A minibinder against a bacterial NUDIX protein

The target is a NUDIX domain-containing protein from Hyphomicrobiales, possibly one domain of a longer chain.

Target sequence: MSFRTRLFHLFFILTRPVTLGARAMVIDADERVLLVRHTYVPGWHLPGGGVEPGETALDCVIREVREEGNVVVDGEMVLHGLFHNNGASRRDHVAVYVCRTITRRAPKRPDREIAAADFFALDGLPEGTTPATRRRIEEWRTGHPPAARW

Starting binder, 68 residues: SSRLRRIERYLPIIQIAEALKAAGEKIIKENAGGDPELVENAKLVVAMASVIIPLYTEDYKNSFKADQ

Backbone model:
Amino acid sequence: MSFRTRLFHLFFILTRPVTLGARAMVIDADERVLLVRHTYVPGWHLPGGGVEPGETALDCVIREVREEGNVVVDGEMVLHGLFHNNGASRRDHVAVYVCRTITRRAPKRPDREIAAADFFALDGLPEGTTPATRRRIEEWRTGHPPAARW
Amino acid sequence: SSRLRRIERYLPIIQIAEALKAAGEKIIKENAGGDPELVENAKLVVAMASVIIPLYTEDYKNSFKADQ
């Protein structure tokens, strides 16, 4: 294999892959949704993160909801939609799962990455809830087909 | 958590690509009129690094940005 062929192979490995994130609409018994604020960006967001090699998107949701909200997801998770997240990267895609079977632990204590986590009424989302978060919640509440873009 | 893992993966790629770009540019400059295969390979490395750096730099910076 020539030097140029090896170089092109490495280039494709670095530039062709897409990334996948997974986020959760965690809904409690009072029909409230879990939102989080990070320390390093403004706004209230759905909990979630990047899917790591070797884990499923469902594993990612369970891990991230536990880490960011101190909530245990211990039941069925239903895929809401898959979105192209061009605002973050033209290579980024986000899956959103709805999670209703949960166990709430003690309230999430702030840490270096999470400034706050709490449940909010679906018709009273806090100021600063991001437009994408609002779109996902509205789609689910009304039963409209999810968009293709975040 | 996943933000920290993204930072850990992407920053070394950016740093290596920057080093390769600088090395390729040096080879081109120092070998003007020299071995054409060496210069062409260096140009290819520079061109590829020049695509990789902004691609991963944007992803790295966006790891601090909320989804809007």
């Amino acid at each position: 294999m020539s030097f140029r062929t090896r170089l092109f192979h490495l280039f494709f490995i670095l530039t062709r892959p897409v990334t996948l994130g997974a986020r959760a609409m965690v809904i409690d018994a009072d029909e409230r949704v879990l939102l989080v604020r990070h320390t390093y960006v403004p706004g209230w967001h759905l909990p979630g993160g990047g899917v790591e090699p070797g884990e499923t998107a469902l594993d990612c949701v369970i891990r991230e909801v536990r880490e960011e909200g101190n909530v245990v997801v211990d039941g069925e998770m239903v895929l809401h939609g898959l979105f192209h997240n061009n605002g973050a990267s033209r290579r980024d895609h986000v899956a959103v799962y709805v999670c209703r079977t949960i166990t709430r632990r003690a309230p999430k204590r702030p840490d270096r990455e999470i400034a706050a986590a709490d449940f909010f009424a679906l018709d009273g989302l806090p100021e600063g809830t991001t437009p994408a978060t609002r779109r996902r919640i509205e789609e689910w509440r009304t039963g409209h087909p999810p968009a293709a873009r975040w | 958590s996943s933000r920290l893992r993204r930072i850990e993966r992407y920053l070394p790629i950016i740093q290596i690509a920057e080093a390769l770009k600088a090395a390729g540019e040096k080879i081109i400059k120092e070998n003007a009129g020299g071995d054409p295969e060496l210069v062409e390979n260096a140009k290819l490395v520079v061109a590829m690094a020049s695509v990789i750096i902004p691609l991963y730099t944007e992803d790295y910076k966006n790891s601090f940005k909320a989804d809007q």

The site spans the target's largely hydrophobic N-terminal helix (F3 to T15), a glycine-rich stretch beside E52 and E64, and loops bearing Y40 and R91. The binder's first helix begins at the glycines, and its second follows the target's helix. All structures and changes in binding here come from computation, not experiment. Mutations are in the binder, and each mutant is compared with the reference, the best design so far.

1. With A22R, N41D and L55E, the binder likely ranks far below the reference. No reliable pose emerges. Position 22 has no steady contact, but N41 meets target F3 and hydrogen-bonds to R4, while L55 rests against target T15 and R91. Adding charge at these interface positions may be costly.

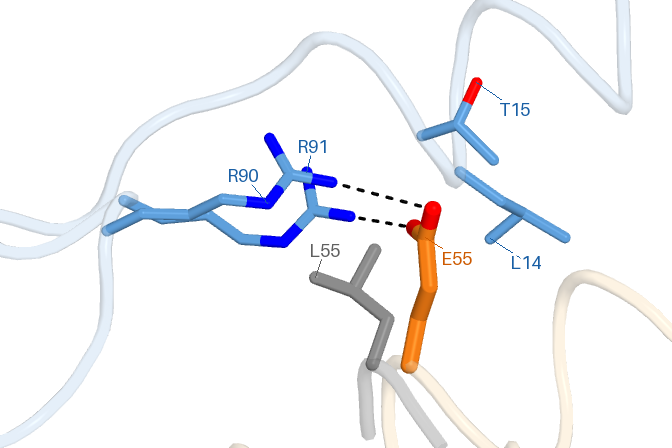
L55E near target L14, T15, R90 and R91, with the old side chain gray, the new one orange and target residues blue. Only one of the repeated predictions is pictured each time, with dashes for its possible hydrogen bonds; a bond that most other predictions lack is treated as absent in the text.

2. For S2T, R5L and D67Q, the prediction is reduced binding, with an uncertain pose. In the reference, S2 hydrogen-bonds to the backbone of target G50, R5 forms salt bridges with target E52 and E64, and D67 grazes target T130. Leucine cannot keep those salt bridges, one possible cause.

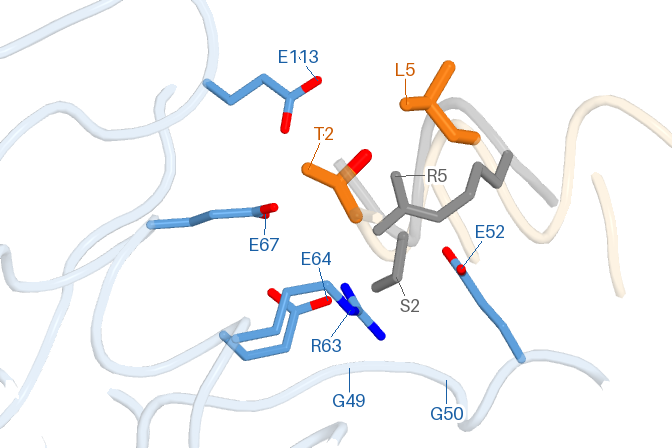
S2T and R5L, laid onto the earlier pose, near target G50, E52 and E64.

3. The effect of L4I, E58A and D67R is to leave predicted binding about as it was. Isoleucine keeps leucine's contact with target E113, alanine skims target A88 as glutamate did, and arginine gives up a marginal contact with target T130. The reference stands.

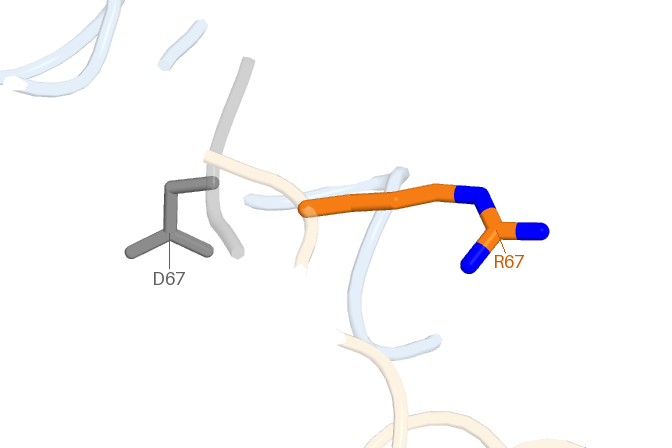
D67R, with the old binder laid onto the new pose and no target residue close enough to draw.

4. Against the target, the N41G, L44A, D59S form is expected to perform far worse than the reference. Its placement is unresolved. All three side chains shrink, plausibly sacrificing N41's hydrogen bond to target R4, L44's fit against target R4, L7 and F8, and D59's salt bridge with target R91.

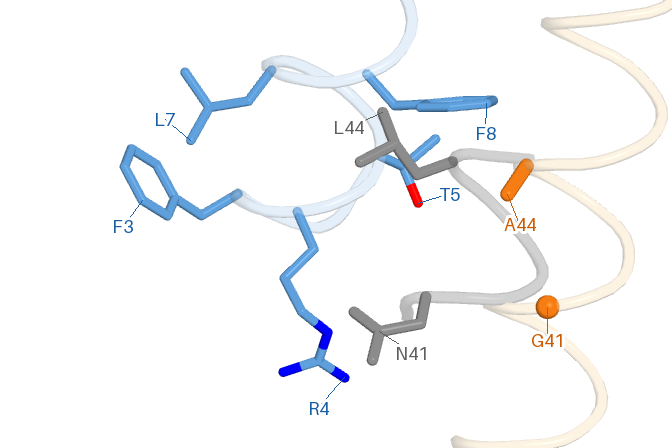
L44A and N41G near target F3, R4, L7 and F8.

5. Under L44E, M48L and Q68Y, the modelled interface becomes much weaker. No dependable pose is found. L44 and M48 both cover target L7 and F8, so glutamate at 44 would bring charge onto a hydrophobic surface. Q68 bonds to target A132 through its backbone, leaving tyrosine's effect unclear.

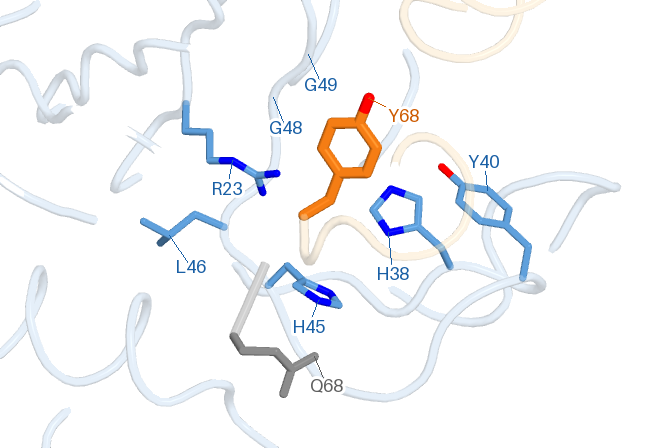
Q68Y, laid onto the earlier pose, near target R23, H38, Y40 and H45.

6. R3M and E40S together raise predicted affinity. In the second helix, E40 only brushes target R4, whereas the shorter serine hydrogen-bonds to it. In the first, methionine touches target Y40 less than arginine did. The new bond may explain the gain, though neither mutation is tested alone. This mutant becomes the reference.

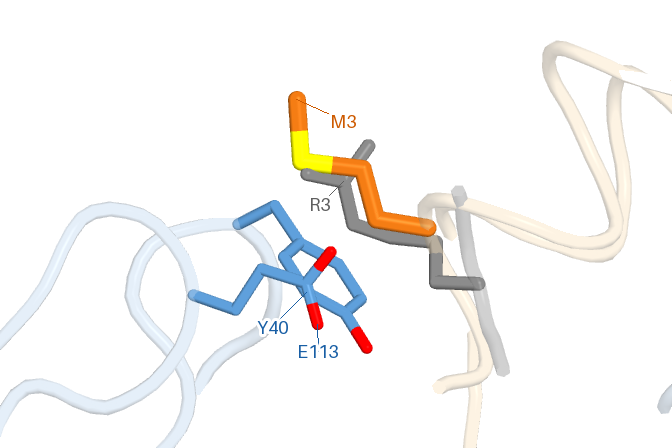
R3M near target Y40 and E113.

7. With Y10K, P12A and M48F, the binder likely ranks above the reference. Phenylalanine keeps methionine's contacts with target L7, F8 and F11, and its ring may suit that aromatic patch better. Positions 10 and 12 make no steady contact, although removing proline could steady the first helix. Binder Y56 also gains a hydrogen bond to target R91. All three mutations are carried forward.

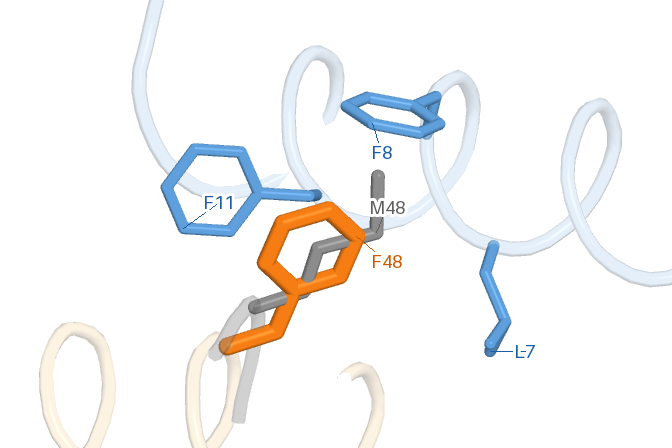
M48F against target L7, F8 and F11.

8. For S1Y, S2D and F48V, the prediction is sharply reduced binding, without a trustworthy pose. The reference's serines hydrogen-bond to target E113, G50 and E64. Tyrosine may crowd this acidic region and aspartate be repelled by it, while valine would cover less of target L7, F8 and F11.

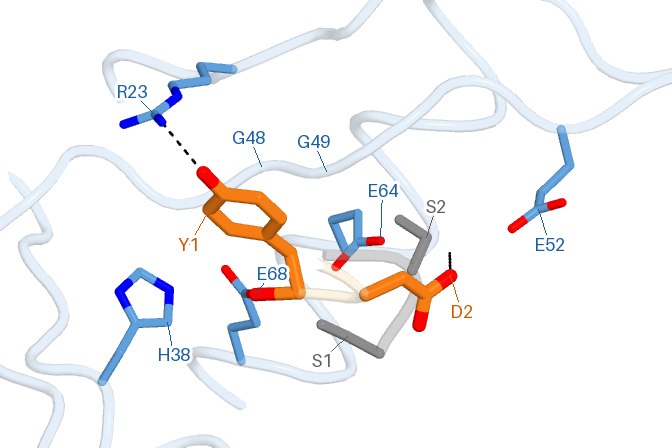
S2D and S1Y near target G49, E52, E64 and E68.

9. The effect of V51I and S63M is to reduce predicted binding. Isoleucine lies against target F11 as valine did, and position 63 still only grazes target V41. The contacts do not explain the loss.

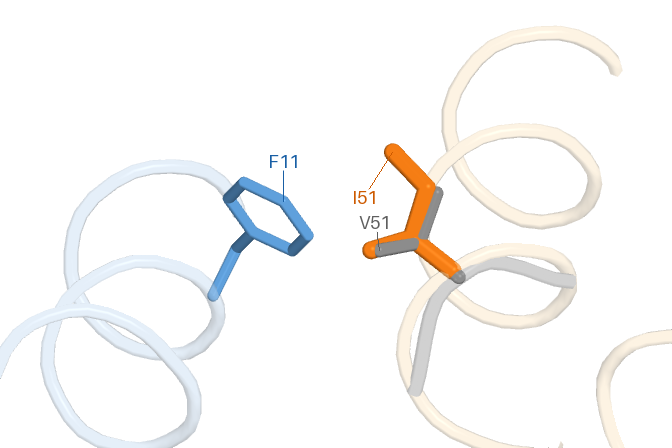
V51I beside target F11.

10. Against the target, the R9E, L55M form is expected to perform on a par with the reference. Methionine preserves leucine's contact with target T15. Binder R9's salt bridge with target E52 disappears, as do binder Y56's contacts with target R91, suggesting that neither is essential. The reference is retained.

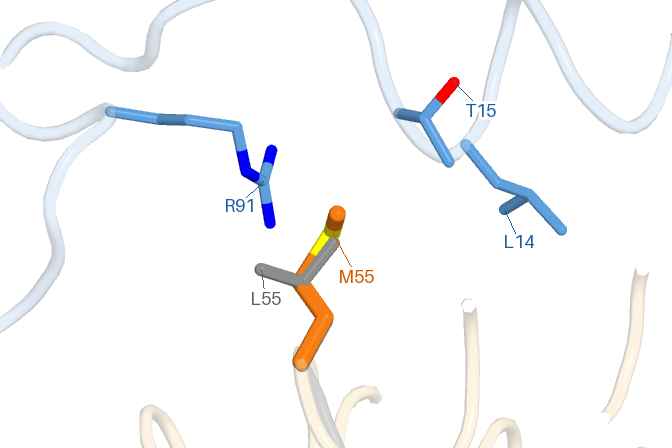
L55M near target L14, T15 and R91.

11. Under R6K, N41I and N62K, the modelled interface becomes much weaker. The pose is undetermined. In the reference, R6 bonds to target T19 and D92, N41 to target R4, and N62 to the backbone of target G87 and A88. Isoleucine has no side-chain hydrogen bonds to offer, and the lysines may not reproduce the old geometry.

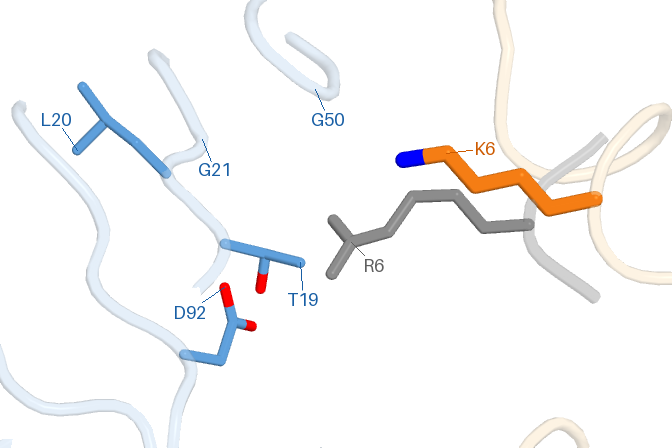
R6K near target T19, G50 and D92.

12. S40Q and F64I together lower predicted affinity. The longer glutamine loses serine's hydrogen bond to target R4, barely reaching it, like the original glutamate. Position 64 trades an aromatic contact with target Y40 for one with V41. Either change could contribute.

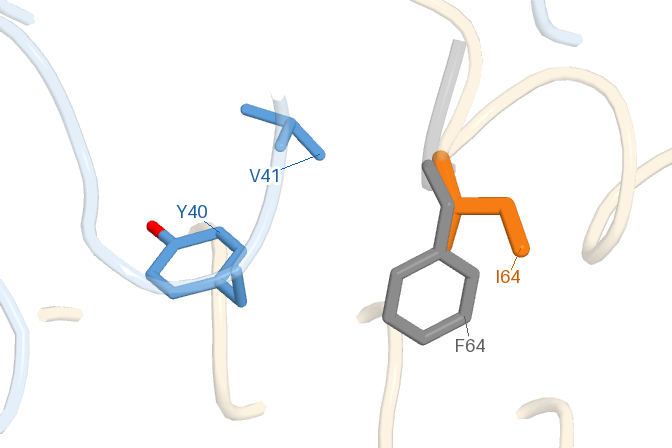
F64I near target Y40 and V41.

13. With E8L, L11K and G24S, the binder likely ranks above the reference. These first-helix positions make no steady target contact before or after, so any benefit is presumably indirect, perhaps through helix stability. Elsewhere, binder S1 gains contact with target E68 and binder D67 bonds to target H45 and T130, while a few other contacts lapse. This mutant becomes the reference.

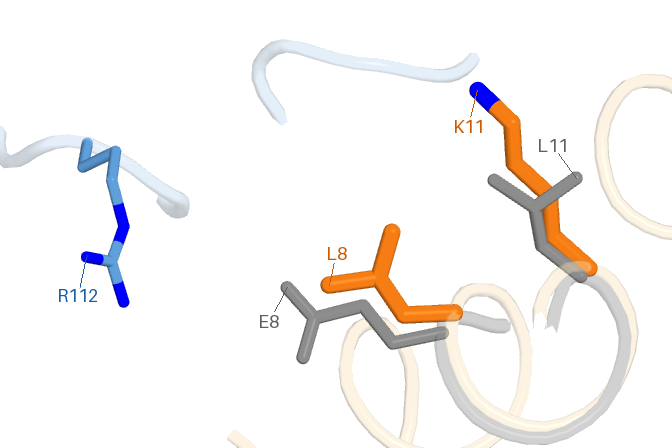
E8L and L11K, with target R112.

14. For N41D, L55Q and N62Q, the prediction is sharply reduced binding. Aspartate keeps the contact with target F3 and forms a salt bridge with R4. However, Q55 loses leucine's close fit with target T15, Q62 loses the hydrogen bond to target G87, and binder D59 and D67 shed polar contacts. The new salt bridge evidently does not compensate.

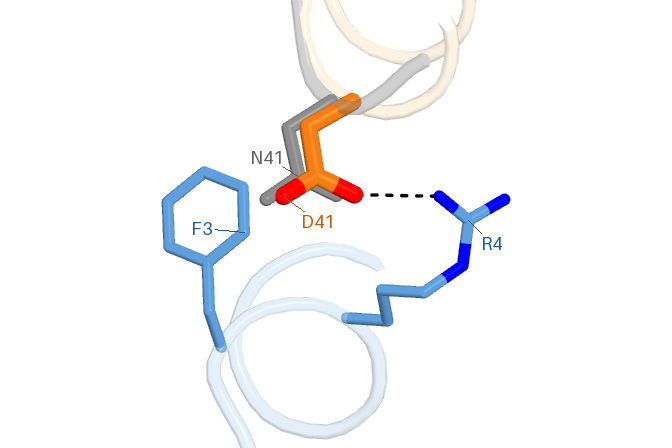
N41D beside target F3 and R4.

15. The effect of S2D, L4M and Y56H is to reduce predicted binding greatly. Aspartate pairs with target R63, but loses serine's hydrogen bonds and sits close to target E52 and E64, where repulsion is likely. Methionine retains contact with target Y40 and E113. Histidine keeps the hydrogen bond to target L14's backbone but loses tyrosine's packing there.

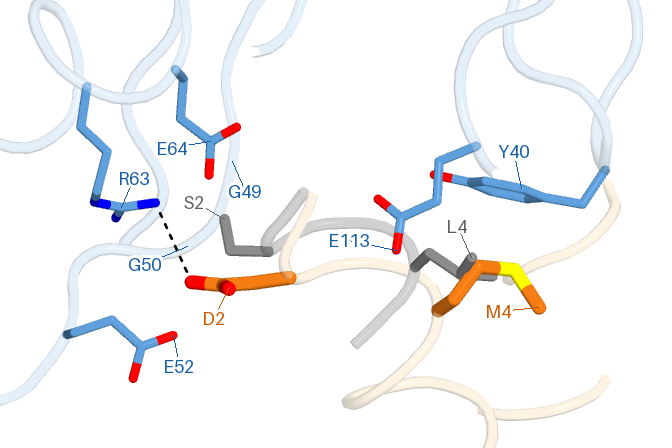
S2D and L4M near target Y40, E52, R63, E64 and E113.

16. Against the target, the R6E, L44W, D67F form is expected to perform far worse than the reference. It has no convincing pose. By now, binder D67 forms a salt bridge with target R23 and hydrogen bonds with H45 and W150, which phenylalanine cannot supply. R6E reverses the charge beside target G50, and tryptophan may be too bulky for L44's place.

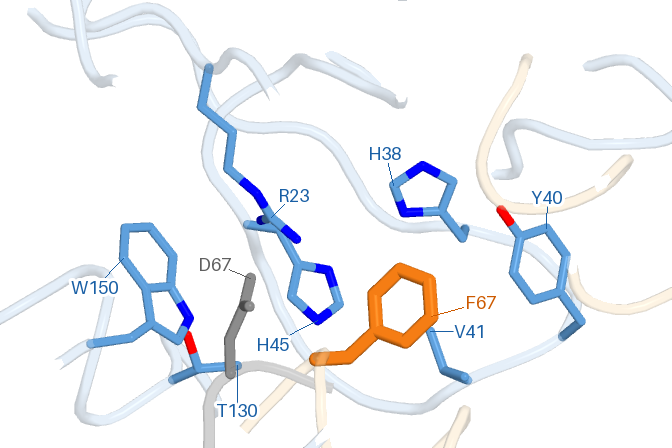
D67F near target R23, H45, T130 and W150.

17. Under L4D, L44W and V45S, the modelled interface becomes much weaker. Aspartate scarcely meets target Y40 and E113, tryptophan keeps target R4 but loses L7 and F8, and serine gives up valine's close contact with target L7. Binder F48 also loses target F8. Poorer hydrophobic packing is the likely cause.

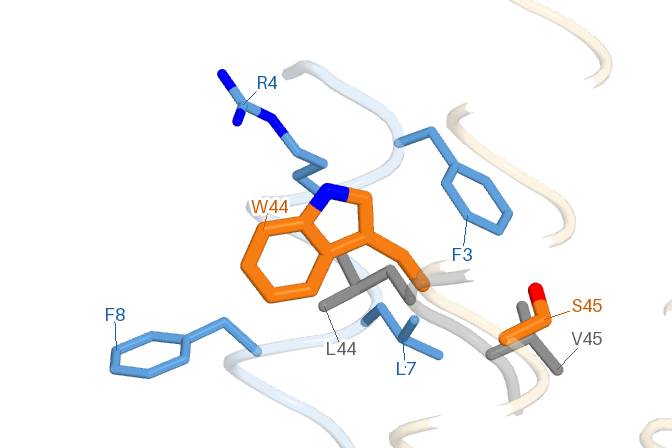
L44W and V45S near target F3, R4, L7 and F8.

18. L4M, N41H and I52L together lower predicted affinity greatly. Methionine keeps target Y40 and E113, and leucine adds target L14 to its contact with F11. Histidine still meets target F3 but loses the hydrogen bond to R4. Binder S1 and D67 also lose bonds to target E68 and H45, so the cause cannot be assigned to one position.

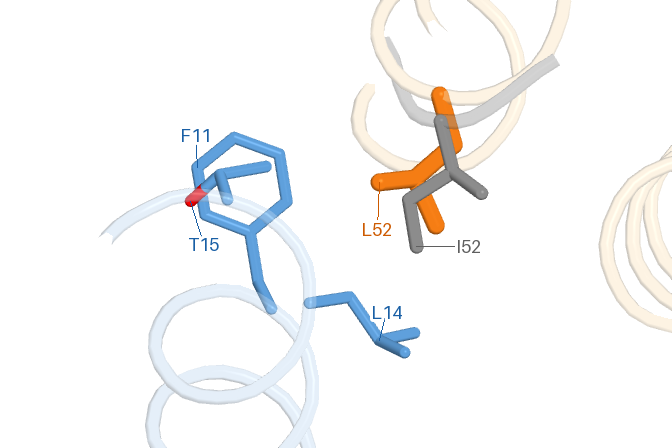
I52L near target F11, L14 and T15.

The best design overall is mutant 13, carrying R3M, E8L, Y10K, L11K, P12A, G24S, E40S and M48F. It is predicted to bind far better than the start, and its interface is modelled with confidence.

Final sequence: SSMLRRILRKKAIIQIAEALKAASEKIIKENAGGDPELVSNAKLVVAFASVIIPLYTEDYKNSFKADQ

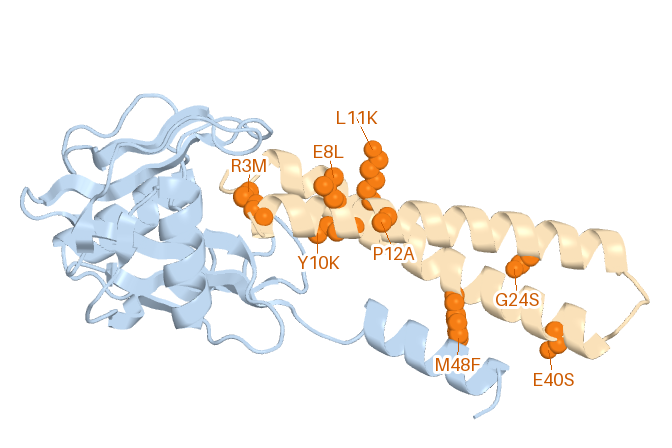
The final complex, with the target pale blue, the binder pale orange and side chains that differ from the start as orange spheres.

The predictions favor a hydrophobic stripe of binder L44, V45, F48, V51, I52, L55 and Y56 along the target's N-terminal helix. Beside it, they favor short polar residues, S40 and N41, bonded to target R4. At the binder's N-terminus, small hydrogen-bonding S1 and S2 and positive R5 suit the target's glutamates, while a hydrophobic residue at 4 meets target Y40 and E113. Toward the C-terminus, binder D59 pairs with target R91, N62 bonds to the target's backbone at G87, and D67 pairs with target R23.

The predictions disfavor acid at binder positions 2 and 4, polar replacements in the stripe, a much smaller or larger residue at 44, and replacement of N41. Because every mutant combines mutations, these preferences remain inferences.